# What Makes an Antibody Suit Flowering-Promoting Factor 1-like Protein 2?

The target is flowering-promoting factor 1-like protein 2, numbered along the chain shown: MSTRRSKVLVYLPTNQVISSYSVLEQILKGLGWERYSGVPDLLQYHKHSSNDLISLPRDFSRFNSVYMYDIVVKNPNVFHVRDM

The starting antibody has a heavy chain (VH) and a light chain (VL), each numbered sequentially from its own first residue: VH: QVQLKQSGPGLVQPGGSLSITCTVSGFSLAYYSIHWVRQSPGKGLEWLGVIWFKGKTNYNTPFTSRLSINKDNSKSQVFFKMNSLQSNDTAIYYCARSDLSLLNQLAYWGQGTLVTVSA VL: DIQMTQSPVILSVSPGERVSFSCRASQSINYRLHWYQQRTNGSPRLLIKYALFSASGIPSRFSGSGSGTDFTLSINSVESEDIADYYCQQKSNNFYTFGAGTKLELK

Predicted starting complex, target first:
């Protein structure tokens, strides 16, 4: 995998790279996101106070920068997309 | 396959009301939000509002007093109603659906409904 | 209120030329900028999402760049089928705003 073209999602408070959905889910739940039982083929999260929906491919290997930027914009000042 | 099919009146008198039904297929309104956008001659595209998958609505500020969006998930229908139309409301009106990929951009569009407000 | 300004109003080019479309936001919108193509008598077609990423089925000659307030859509080699109007669109909070559009025409 080319490190120049690969992106990673970073949790800014701890500078932790998001290495799995297990790590991501733990952080998202701490930010107030809850699992949403919507489309069966997706991993989805919502907040009660918001109309935002995070929708992810179930396979982490398909978690690319498009999803990472969506997470950044839905959680201001919490995440950052960085080159690997 | 995702489709959005629109009804519509075509001609409205000044001060009259516009009603458009957007009938969707290939997806459930329980999981997707539907946006409304219009396009007037020379003005380009103008976002009017949204009915979110949970049923709440947001309207663009100039339209809050005269726009109403409702839906019936079981009938796969979204209902757009706008009151007090004037000549500058002449436009093509579209319903559109966001993408599943979290991007909240308008990936699927209806065919449009031409609405003419004539004096 | 976030205003989107597109320039120029019209671009006239020959087939095979590279062309760039400009879109500027009145305040930072990070990457929340999307590009659409609309051919005569057609509905808008999503081209670029989050400023940078091609939508499904979009030819590789289309690319997007920028962040914050200044965004660019580029076609590296214009084809006759690219004759259309091009719109940028932002989403901030729960509100959407489109630019006024740029018309692409052939010389």
């Amino acid at each position: 995998m080319s490190t120049r073209r690969s992106k990673v999602l970073v949790y800014l408070p701890t500078n932790q790279v998001i290495s799995s959905y297990s790590v991501l889910e733990q952080i998202l739940k701490g930010l107030g996101w809850e699992r949403y039982s919507g489309v069966p083929d997706l991993l989805q999260y919502h907040k009660h106070s918001s109309n935002d929906l995070i929708s992810l491919p179930r396979d982490f290997s398909r978690f690319n920068s498009v999803y990472m930027y969506d997470i950044v914009v839905k959680n201001p000042n919490v995440f950052h997309v960085r080159d690997m | 396959q995702v489709q959005l099919k629109q009804s519509g009146p075509g001609l409205v008198q000044p001060g009259g009301s516009l009603s458009i039904t957007c009938t969707v297929s290939g997806f459930s309104l329980a999981y997707y939000s539907i946006h409304w956008v219009r396009q007037s001659p020379g003005k380009g595209l103008e976002w009017l509002g949204v009915i979110w998958f949970k049923g709440k609505t947001n309207y663009n500020t100039p339209f809050t007093s005269r726009l109403s969006i409702n839906k019936d998930n079981s009938k796969s229908q979204v209902f757009f109603k706008m009151n007090s139309l004037q000549s500058n409301d002449t436009a093509i009106y579209y319903c559109a659906r966001s993408d599943l990929s979290l991007l909240n951009q308008l990936a699927y569009w209806g065919q449009g409904t031409l609405v003419t407000v004539s004096a | 209120d976030i205003q989107m300004t597109q320039s120029p109003v019209i671009l006239s080019v020959s087939p095979g030329e590279r062309v760039s479309f400009s879109c500027r936001a009145s305040q930072s919108i990070n990457y929340r900028l999307h590009w659409y193509q609309q051919r005569t008598n057609g509905s808008p077609r999503l081209l670029i999402k989050y400023a940078l990423f091609s939508a499904s089925g979009i030819p590789s000659r289309f690319s997007g760049s920028g962040s914050g307030t200044d965004f660019t859509l580029s076609i590296n080699s214009v084809e006759s089928e690219d004759i259309a109007d091009y719109y940028c669109q932002q989403k901030s909070n729960n509100f959407y705003t489109f630019g006024a559009g740029t018309k692409l025409e052939l010389k």

All structures here are modelled, and every verdict on binding comes from computed scoring of the predicted interface, not from measurement.

## 1. Heavy-chain F53L with L103T

What happens when heavy-chain Phe53, in the CDR-H2 loop, becomes leucine while heavy-chain Leu103, in CDR-H3, becomes threonine?

The pair is predicted to weaken binding, so the starting antibody remains the current lead. F53L trades an aromatic ring for a smaller, branched side chain, and L103T trades a greasy side chain for a small polar one. Neither antibody is placed confidently on the target, so no contacts explain the result, and the two swaps cannot be judged separately.

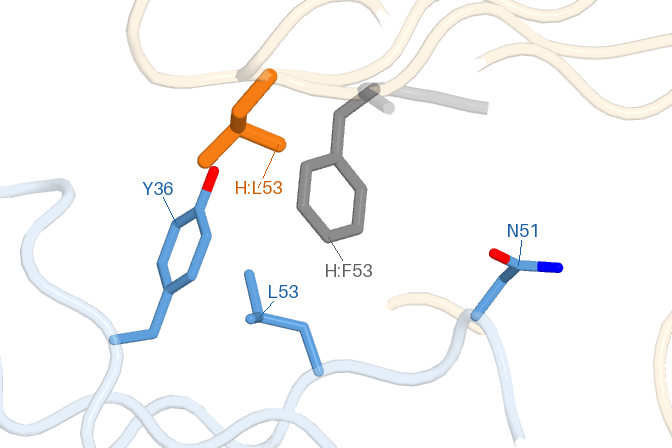
Heavy-chain F53L, with the old side chain in gray, the new one in orange and target residues Tyr36, Asn51 and Leu53 in blue. The close-ups each come from a single predicted structure, whose polar contacts are dashed; the text counts only contacts that most of the models share.

## 2. Heavy-chain F53V

How does the starting antibody respond when heavy-chain Phe53 alone becomes valine?

This variant is expected to hurt binding, and the lead is unchanged. Valine is still hydrophobic, but it is much smaller than phenylalanine and has no ring. The loss of that bulk may be what matters, although without a trustworthy placement on the target this is inferred from the chemistry alone.

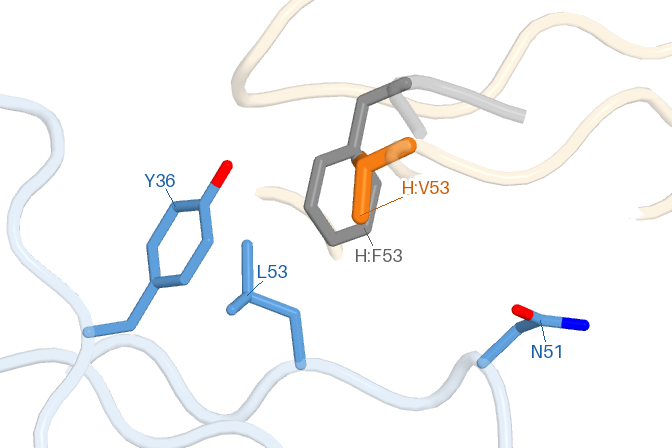
Heavy-chain F53V, drawn with target residues Tyr36, Asn51 and Leu53.

## 3. Heavy-chain A30V

Does a slightly larger hydrophobic residue at heavy-chain position 30, in CDR-H1, make a difference?

Changing Ala30 to valine is predicted to leave binding about as it was, and the swap is not kept. Alanine and valine are both small and nonpolar, so the change in character is mild. The model shows no dependable contact for either residue, and so cannot say whether this position faces the target.

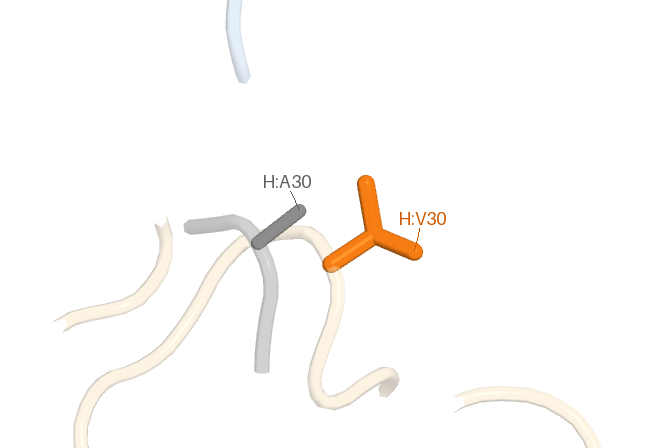
Heavy-chain A30V, with no target residue close enough to be drawn.

## 4. Heavy-chain F53I with light-chain L52F

What if heavy-chain Phe53 becomes isoleucine while light-chain Leu52, in CDR-L2, becomes phenylalanine?

Together these swaps are predicted to weaken binding, and the current lead stands. One chain loses an aromatic ring as the other gains one. The predicted loss could come from either swap or from both, and the uncertain placement offers no contacts to settle it.

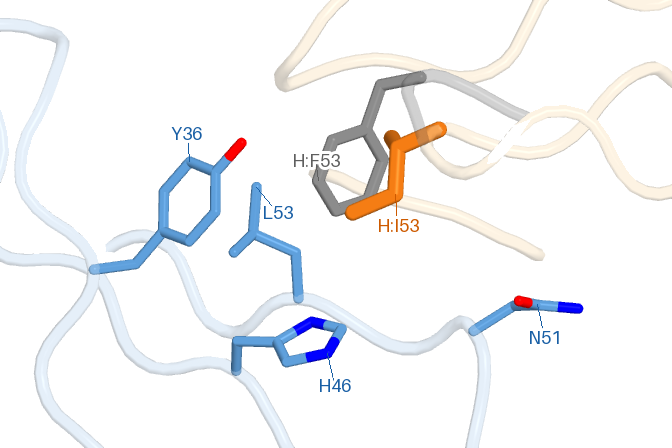
Heavy-chain F53I, drawn with target residues Tyr36, His46, Asn51 and Leu53.

## 5. Light-chain Y50M with F53Q

Can two aromatic residues in CDR-L2 be replaced, Tyr50 by methionine and Phe53 by glutamine?

The prediction is that binding suffers, so both original residues stay. Methionine is flexible and lacks tyrosine's ring and hydroxyl, while glutamine puts a polar group where phenylalanine was purely hydrophobic. Either change could be costly, but no reliable contacts are available to show which one is.

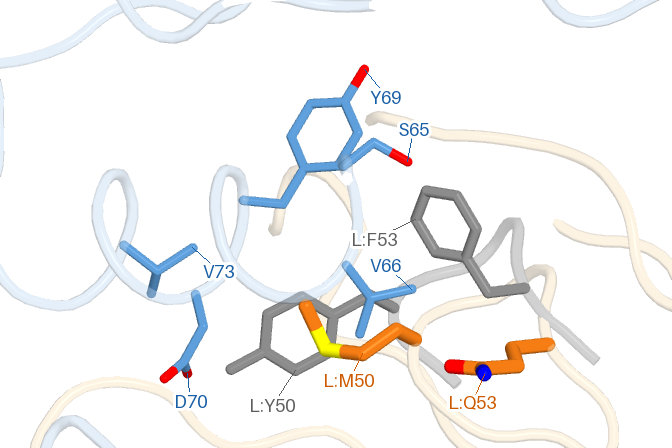
Light-chain Y50M and F53Q, drawn with target residues Ser65, Val66, Tyr69, Asp70 and Val73.

## 6. Heavy-chain A30K with L103N

What do a positive charge at heavy-chain position 30 and an amide side chain at position 103 do together?

This variant is predicted to strengthen binding and becomes the current lead, carrying both swaps forward. The antibody now has a modelled placement with readable contacts. The Asn103 side chain hydrogen-bonds to the backbone of the target's Asn51, something leucine's hydrocarbon side chain could not do. Lys30 only grazes the target's Tyr36. The contacts therefore point towards Asn103, but the swaps arrived together and the credit remains shared.

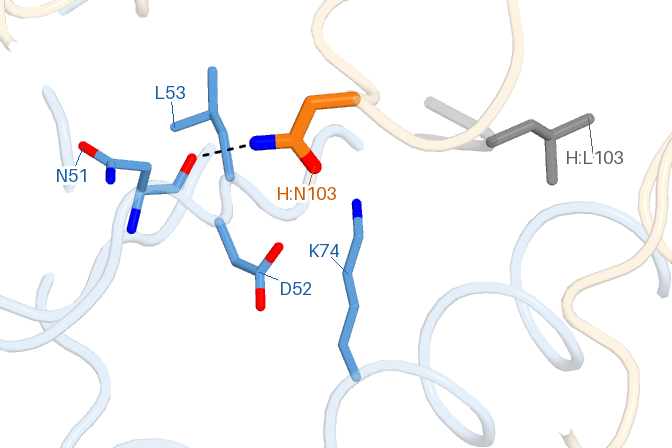
Heavy-chain L103N, with the old binder laid onto the new pose, drawn with target residues Asn51, Asp52, Leu53 and Lys74.

## 7. Heavy-chain F53I in the new lead

Now that the lead carries Lys30 and Asn103, how does it take isoleucine in place of heavy-chain Phe53?

F53I is expected to hurt, and phenylalanine is retained. In the lead, Phe53 sits against the target's Tyr36 and Leu53, one aromatic and one aliphatic neighbor. With isoleucine the confident placement disappears. A flat aromatic ring probably suits this pair better than a branched aliphatic chain, which also agrees with the poorer predictions for leucine and valine here.

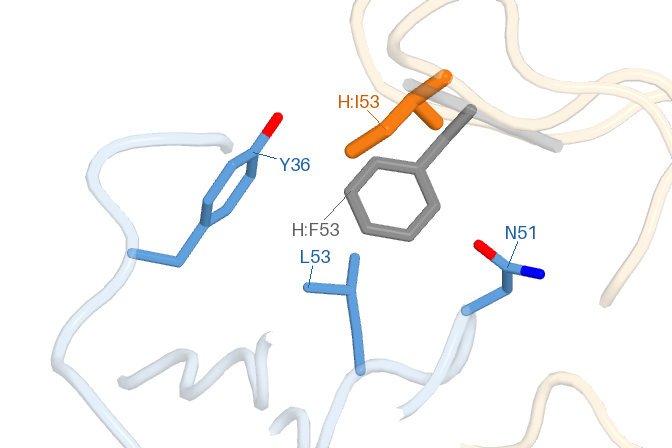
Heavy-chain F53I, drawn with target residues Tyr36, Asn51 and Leu53.

## 8. Light-chain Y50H with K91Y

What follows when light-chain Tyr50 becomes histidine and light-chain Lys91, in CDR-L3, becomes tyrosine?

Binding is predicted to weaken, and neither swap is adopted. Tyr50 had packed against the target's Val66 and Asp70 and hydrogen-bonded to Asp70; His50 keeps only light contact with Val66, Asp70 and Val73. Lys91 had formed a salt bridge with the target's Asp52, which an uncharged tyrosine cannot replace. Both losses plausibly contribute, in unknown shares.

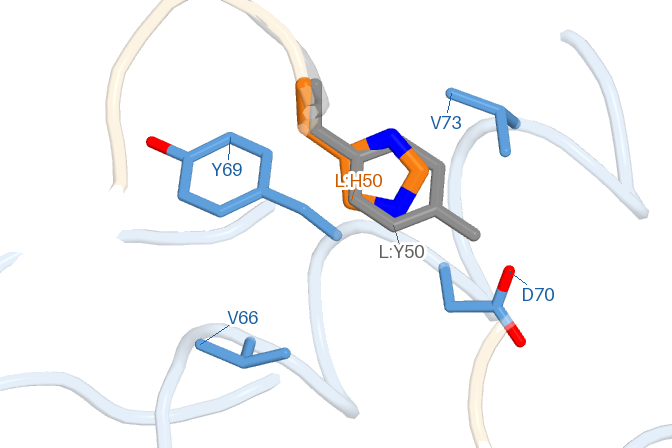
Light-chain Y50H, drawn with target residues Val66, Tyr69, Asp70 and Val73.

## 9. Light-chain Y50K with A55M

Since light-chain Tyr50 lies beside the target's Asp70, would a lysine there do as well, with Ala55 in the same loop changed to methionine?

The variant is predicted to weaken binding greatly, and the lead is unchanged. Opposite charges could attract, yet the model no longer finds a confident placement. Lysine lacks the ring that packed on Val66 and Asp70, which may outweigh any gain in charge. Ala55 had no steady contact with the target, but the effect of the bulkier methionine is not isolated.

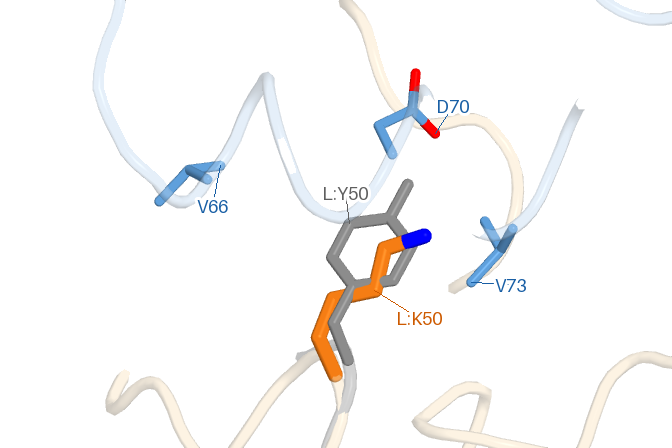
Light-chain Y50K, drawn with target residues Val66, Asp70 and Val73.

## 10. Light-chain Y50F with F53Y

What if a hydroxyl is removed from light-chain position 50 and one is added at position 53?

This exchange is expected to hurt binding, so the lead keeps Tyr50 and Phe53. Phe50 retains the ring but cannot make the side-chain hydrogen bond to the target's Asp70. Phe53 had packed on Ser65, Val66 and Tyr69, where tyrosine's extra polar group may fit less well. The confident placement is lost, and the two effects cannot be separated.

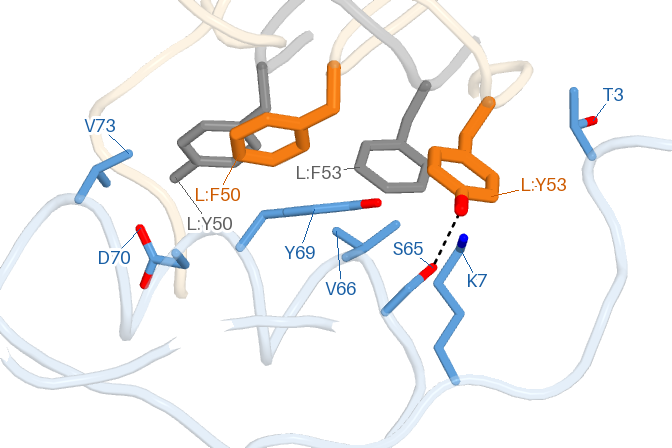
Light-chain F53Y and Y50F, drawn with target residues including Ser65, Val66, Tyr69, Asp70 and Val73.

## 11. Heavy-chain S101Y

Can a large aromatic side chain at heavy-chain position 101, in CDR-H3, find more to hold than serine does?

It does find more, yet binding is predicted to stay about the same, and the lead keeps Ser101. Serine made only slight contact with the target's Leu53 and Ser55. Tyr101 packs across Leu42, Ser55, Leu56 and Tyr67, while neighboring Asn103 gains a hydrogen bond to Lys74. The contacts do not explain why this richer interface brings no predicted gain.

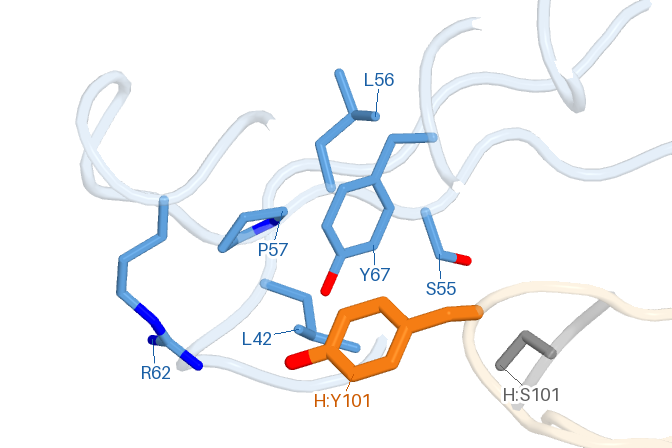
Heavy-chain S101Y, with the old binder laid onto the new pose, drawn with target residues Leu42, Ser55, Leu56, Pro57, Arg62 and Tyr67.

## 12. Heavy-chain S28E with S101Y

How does the same tyrosine fare when heavy-chain Ser28, in CDR-H1, also becomes glutamate?

The pair is predicted to strengthen binding by a large margin, and both swaps enter the current lead. Tyr101 again packs on the target's Leu42, Ser55, Leu56 and Tyr67, and the side chain of heavy-chain Lys54 now hydrogen-bonds to the backbone of Ser50. Glu28 itself makes no steady contact. S101Y alone brought no clear change, so the gain appears with the combination, but the contacts do not reveal what glutamate contributes.

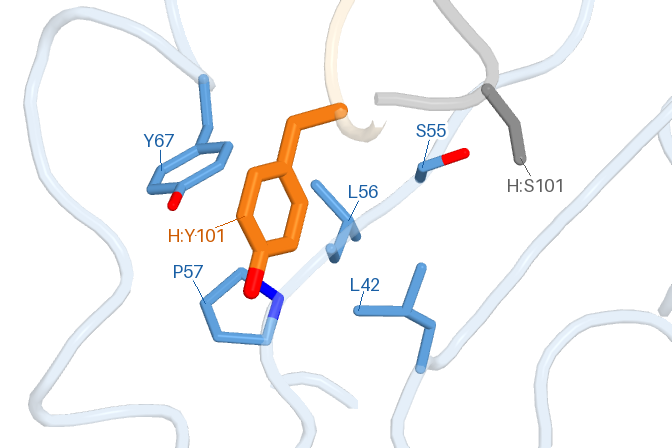
Heavy-chain S101Y, with the old binder laid onto the new pose, drawn with target residues Leu42, Ser55, Leu56, Pro57 and Tyr67.

## 13. Light-chain R32V with F53M

Will the light chain tolerate valine for Arg32, in CDR-L1, together with methionine for Phe53?

The two swaps are predicted to weaken binding, and the lead stands. Position 32 packs on the target's Val73 with either residue. At position 53, methionine keeps Val66 but gives up Ser65 and Tyr69, while nearby Tyr50 shifts its packing from Val73 to Tyr69. The lost aromatic surface at position 53 is a likely cause, though R32V may also play a part.

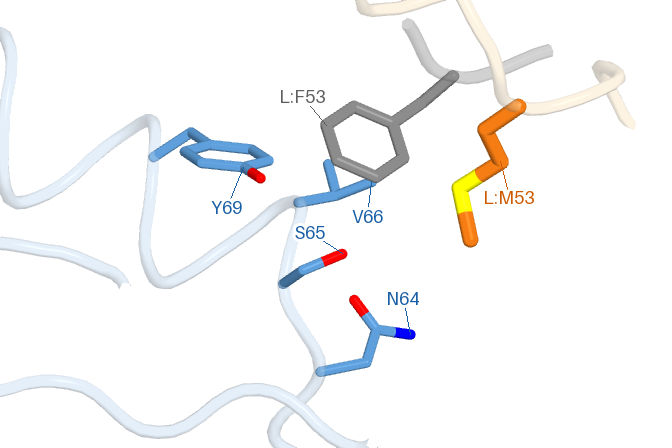
Light-chain F53M, drawn with target residues Asn64, Ser65, Val66 and Tyr69.

## 14. Heavy-chain L100D with light-chain S92D

What do two new negative charges do, one replacing heavy-chain Leu100 in CDR-H3 and one replacing light-chain Ser92 in CDR-L3?

Overall, binding is predicted to hold level, and the lead stays as it is. Leu100 had packed on the target's Leu42; Asp100 makes only light contact with Leu42 and Ser55. Meanwhile heavy-chain Tyr32 gains packing on Val39, which may offset that loss. Light-chain position 92 has no steady contact before or after.

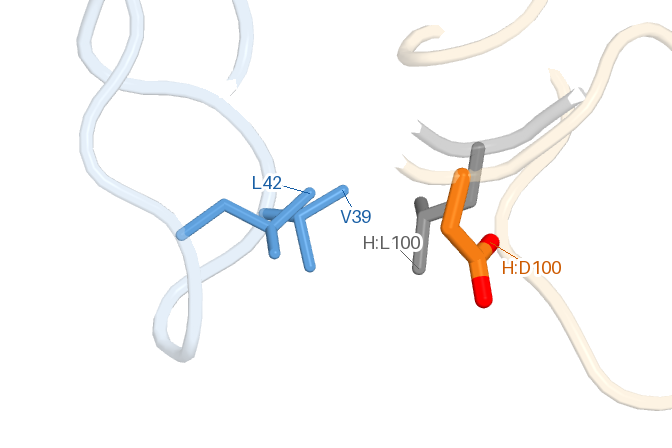
Heavy-chain L100D, drawn with target residues Val39 and Leu42.

## 15. Heavy-chain L100D alone

And if heavy-chain Leu100 becomes aspartate while light-chain Ser92 is left alone?

This single swap is predicted to strengthen binding and joins the current lead. The listed contacts match those of the previous variant: less packing on the target's Leu42, and new packing of heavy-chain Tyr32 on Val39. That second contact may help, but it cannot explain why L100D does better alone. The comparison suggests that S92D cancels the benefit, for reasons the contacts do not show.

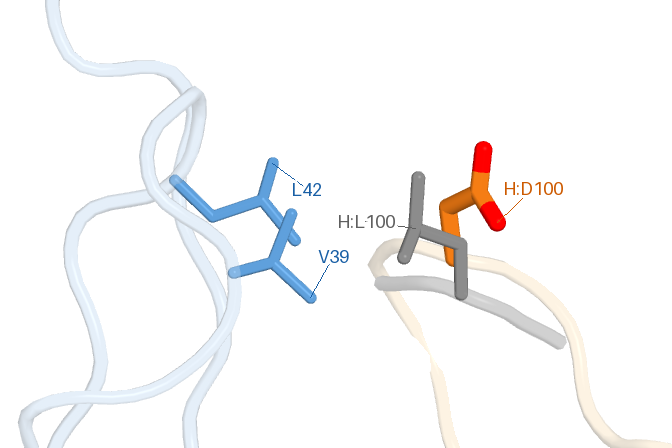
Heavy-chain L100D, drawn with target residues Val39 and Leu42.

## 16. Heavy-chain N58S

Does heavy-chain Asn58, at the CDR-H2 position facing the target's Asn51, matter enough to notice a change to serine?

Binding is predicted to be about the same, and asparagine stays in the lead. Asn58 made only a fleeting contact with Asn51, and the smaller serine makes none that is steady. With so little contact to lose, a flat result is unsurprising.

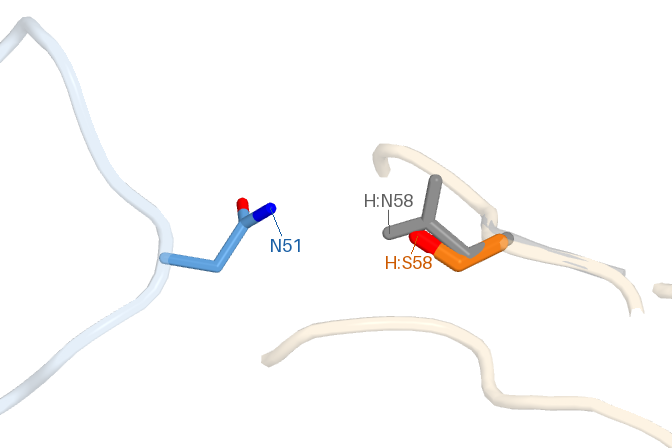
Heavy-chain N58S, drawn with target residue Asn51.

## 17. Heavy-chain Y101S with N103L

What becomes of the lead when two CDR-H3 residues change together, Tyr101 to serine and Asn103 to leucine?

The variant is predicted to weaken binding severely, and the lead is kept. Tyr101 had packed on the target's Leu42, Leu56, Pro57 and Tyr67; Ser101 reaches only Ser55. Asn103 had hydrogen-bonded to Lys74, and Leu103 has no steady contact. New packing of light-chain Lys49 on Val66 evidently does not compensate. Losing a broad aromatic surface and a polar contact together probably explains the drop, but not how much each loss costs.

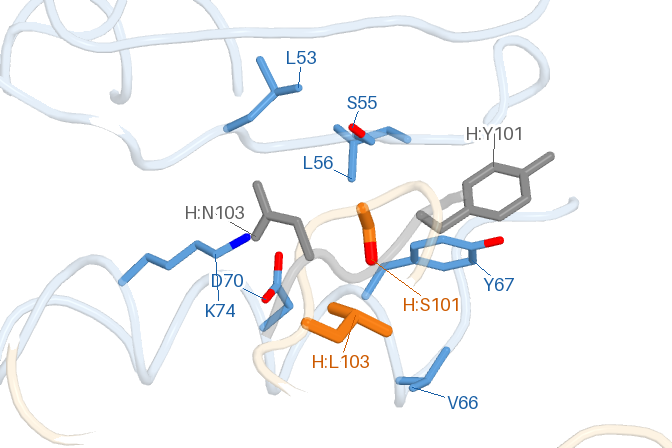
Heavy-chain Y101S and N103L, drawn with target residues including Leu53, Ser55, Leu56, Val66, Tyr67, Asp70 and Lys74.

## What this target wants from a binder

The trials end with the variant from trial 15 as the overall best, predicted to bind far better than the starting antibody, with moderate confidence in its modelled interface. It carries heavy-chain S28E, A30K, L100D, S101Y and L103N: VH: QVQLKQSGPGLVQPGGSLSITCTVSGFELKYYSIHWVRQSPGKGLEWLGVIWFKGKTNYNTPFTSRLSINKDNSKSQVFFKMNSLQSNDTAIYYCARSDDYLNNQLAYWGQGTLVTVSA VL: DIQMTQSPVILSVSPGERVSFSCRASQSINYRLHWYQQRTNGSPRLLIKYALFSASGIPSRFSGSGSGTDFTLSINSVESEDIADYYCQQKSNNFYTFGAGTKLELK

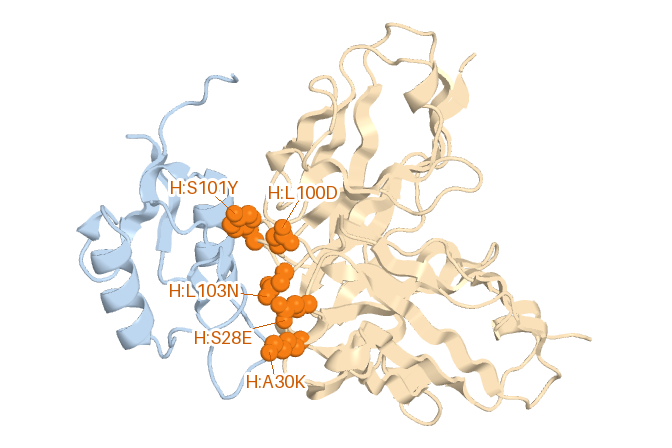
The whole final complex, with the target in pale blue, the binder in pale orange and the side chains that differ from the start as orange spheres.

The predictions favor aromatic side chains at several positions. Heavy-chain Phe53 meets the target's Tyr36 and Leu53, and leucine, valine and isoleucine all do worse there. Heavy-chain Tyr101 covers Leu42, Leu56, Pro57 and Tyr67, though its large predicted benefit appears only alongside S28E. Light-chain Phe53 rests on Ser65, Val66 and Tyr69; glutamine, tyrosine and methionine are all in weaker variants, each with a second swap.

Polar groups matter where the target offers partners. Light-chain Tyr50 combines a ring with a hydrogen bond to Asp70, and variants with methionine, histidine, lysine or phenylalanine there all fall behind, again in paired trials. Asparagine is favored at heavy-chain position 103, near Lys74, and a positive charge at light-chain position 91, opposite Asp52, though neither was tested alone. Aspartate at heavy-chain position 100 is the clearest single gain, even though it reduces packing.

The advice is to avoid trimming the aromatic residues, to avoid assuming that charge can replace a ring beside Asp70, and to be wary of adding a negative charge at light-chain position 92. Heavy-chain positions 30 and 58 look more forgiving, since valine and serine there change little.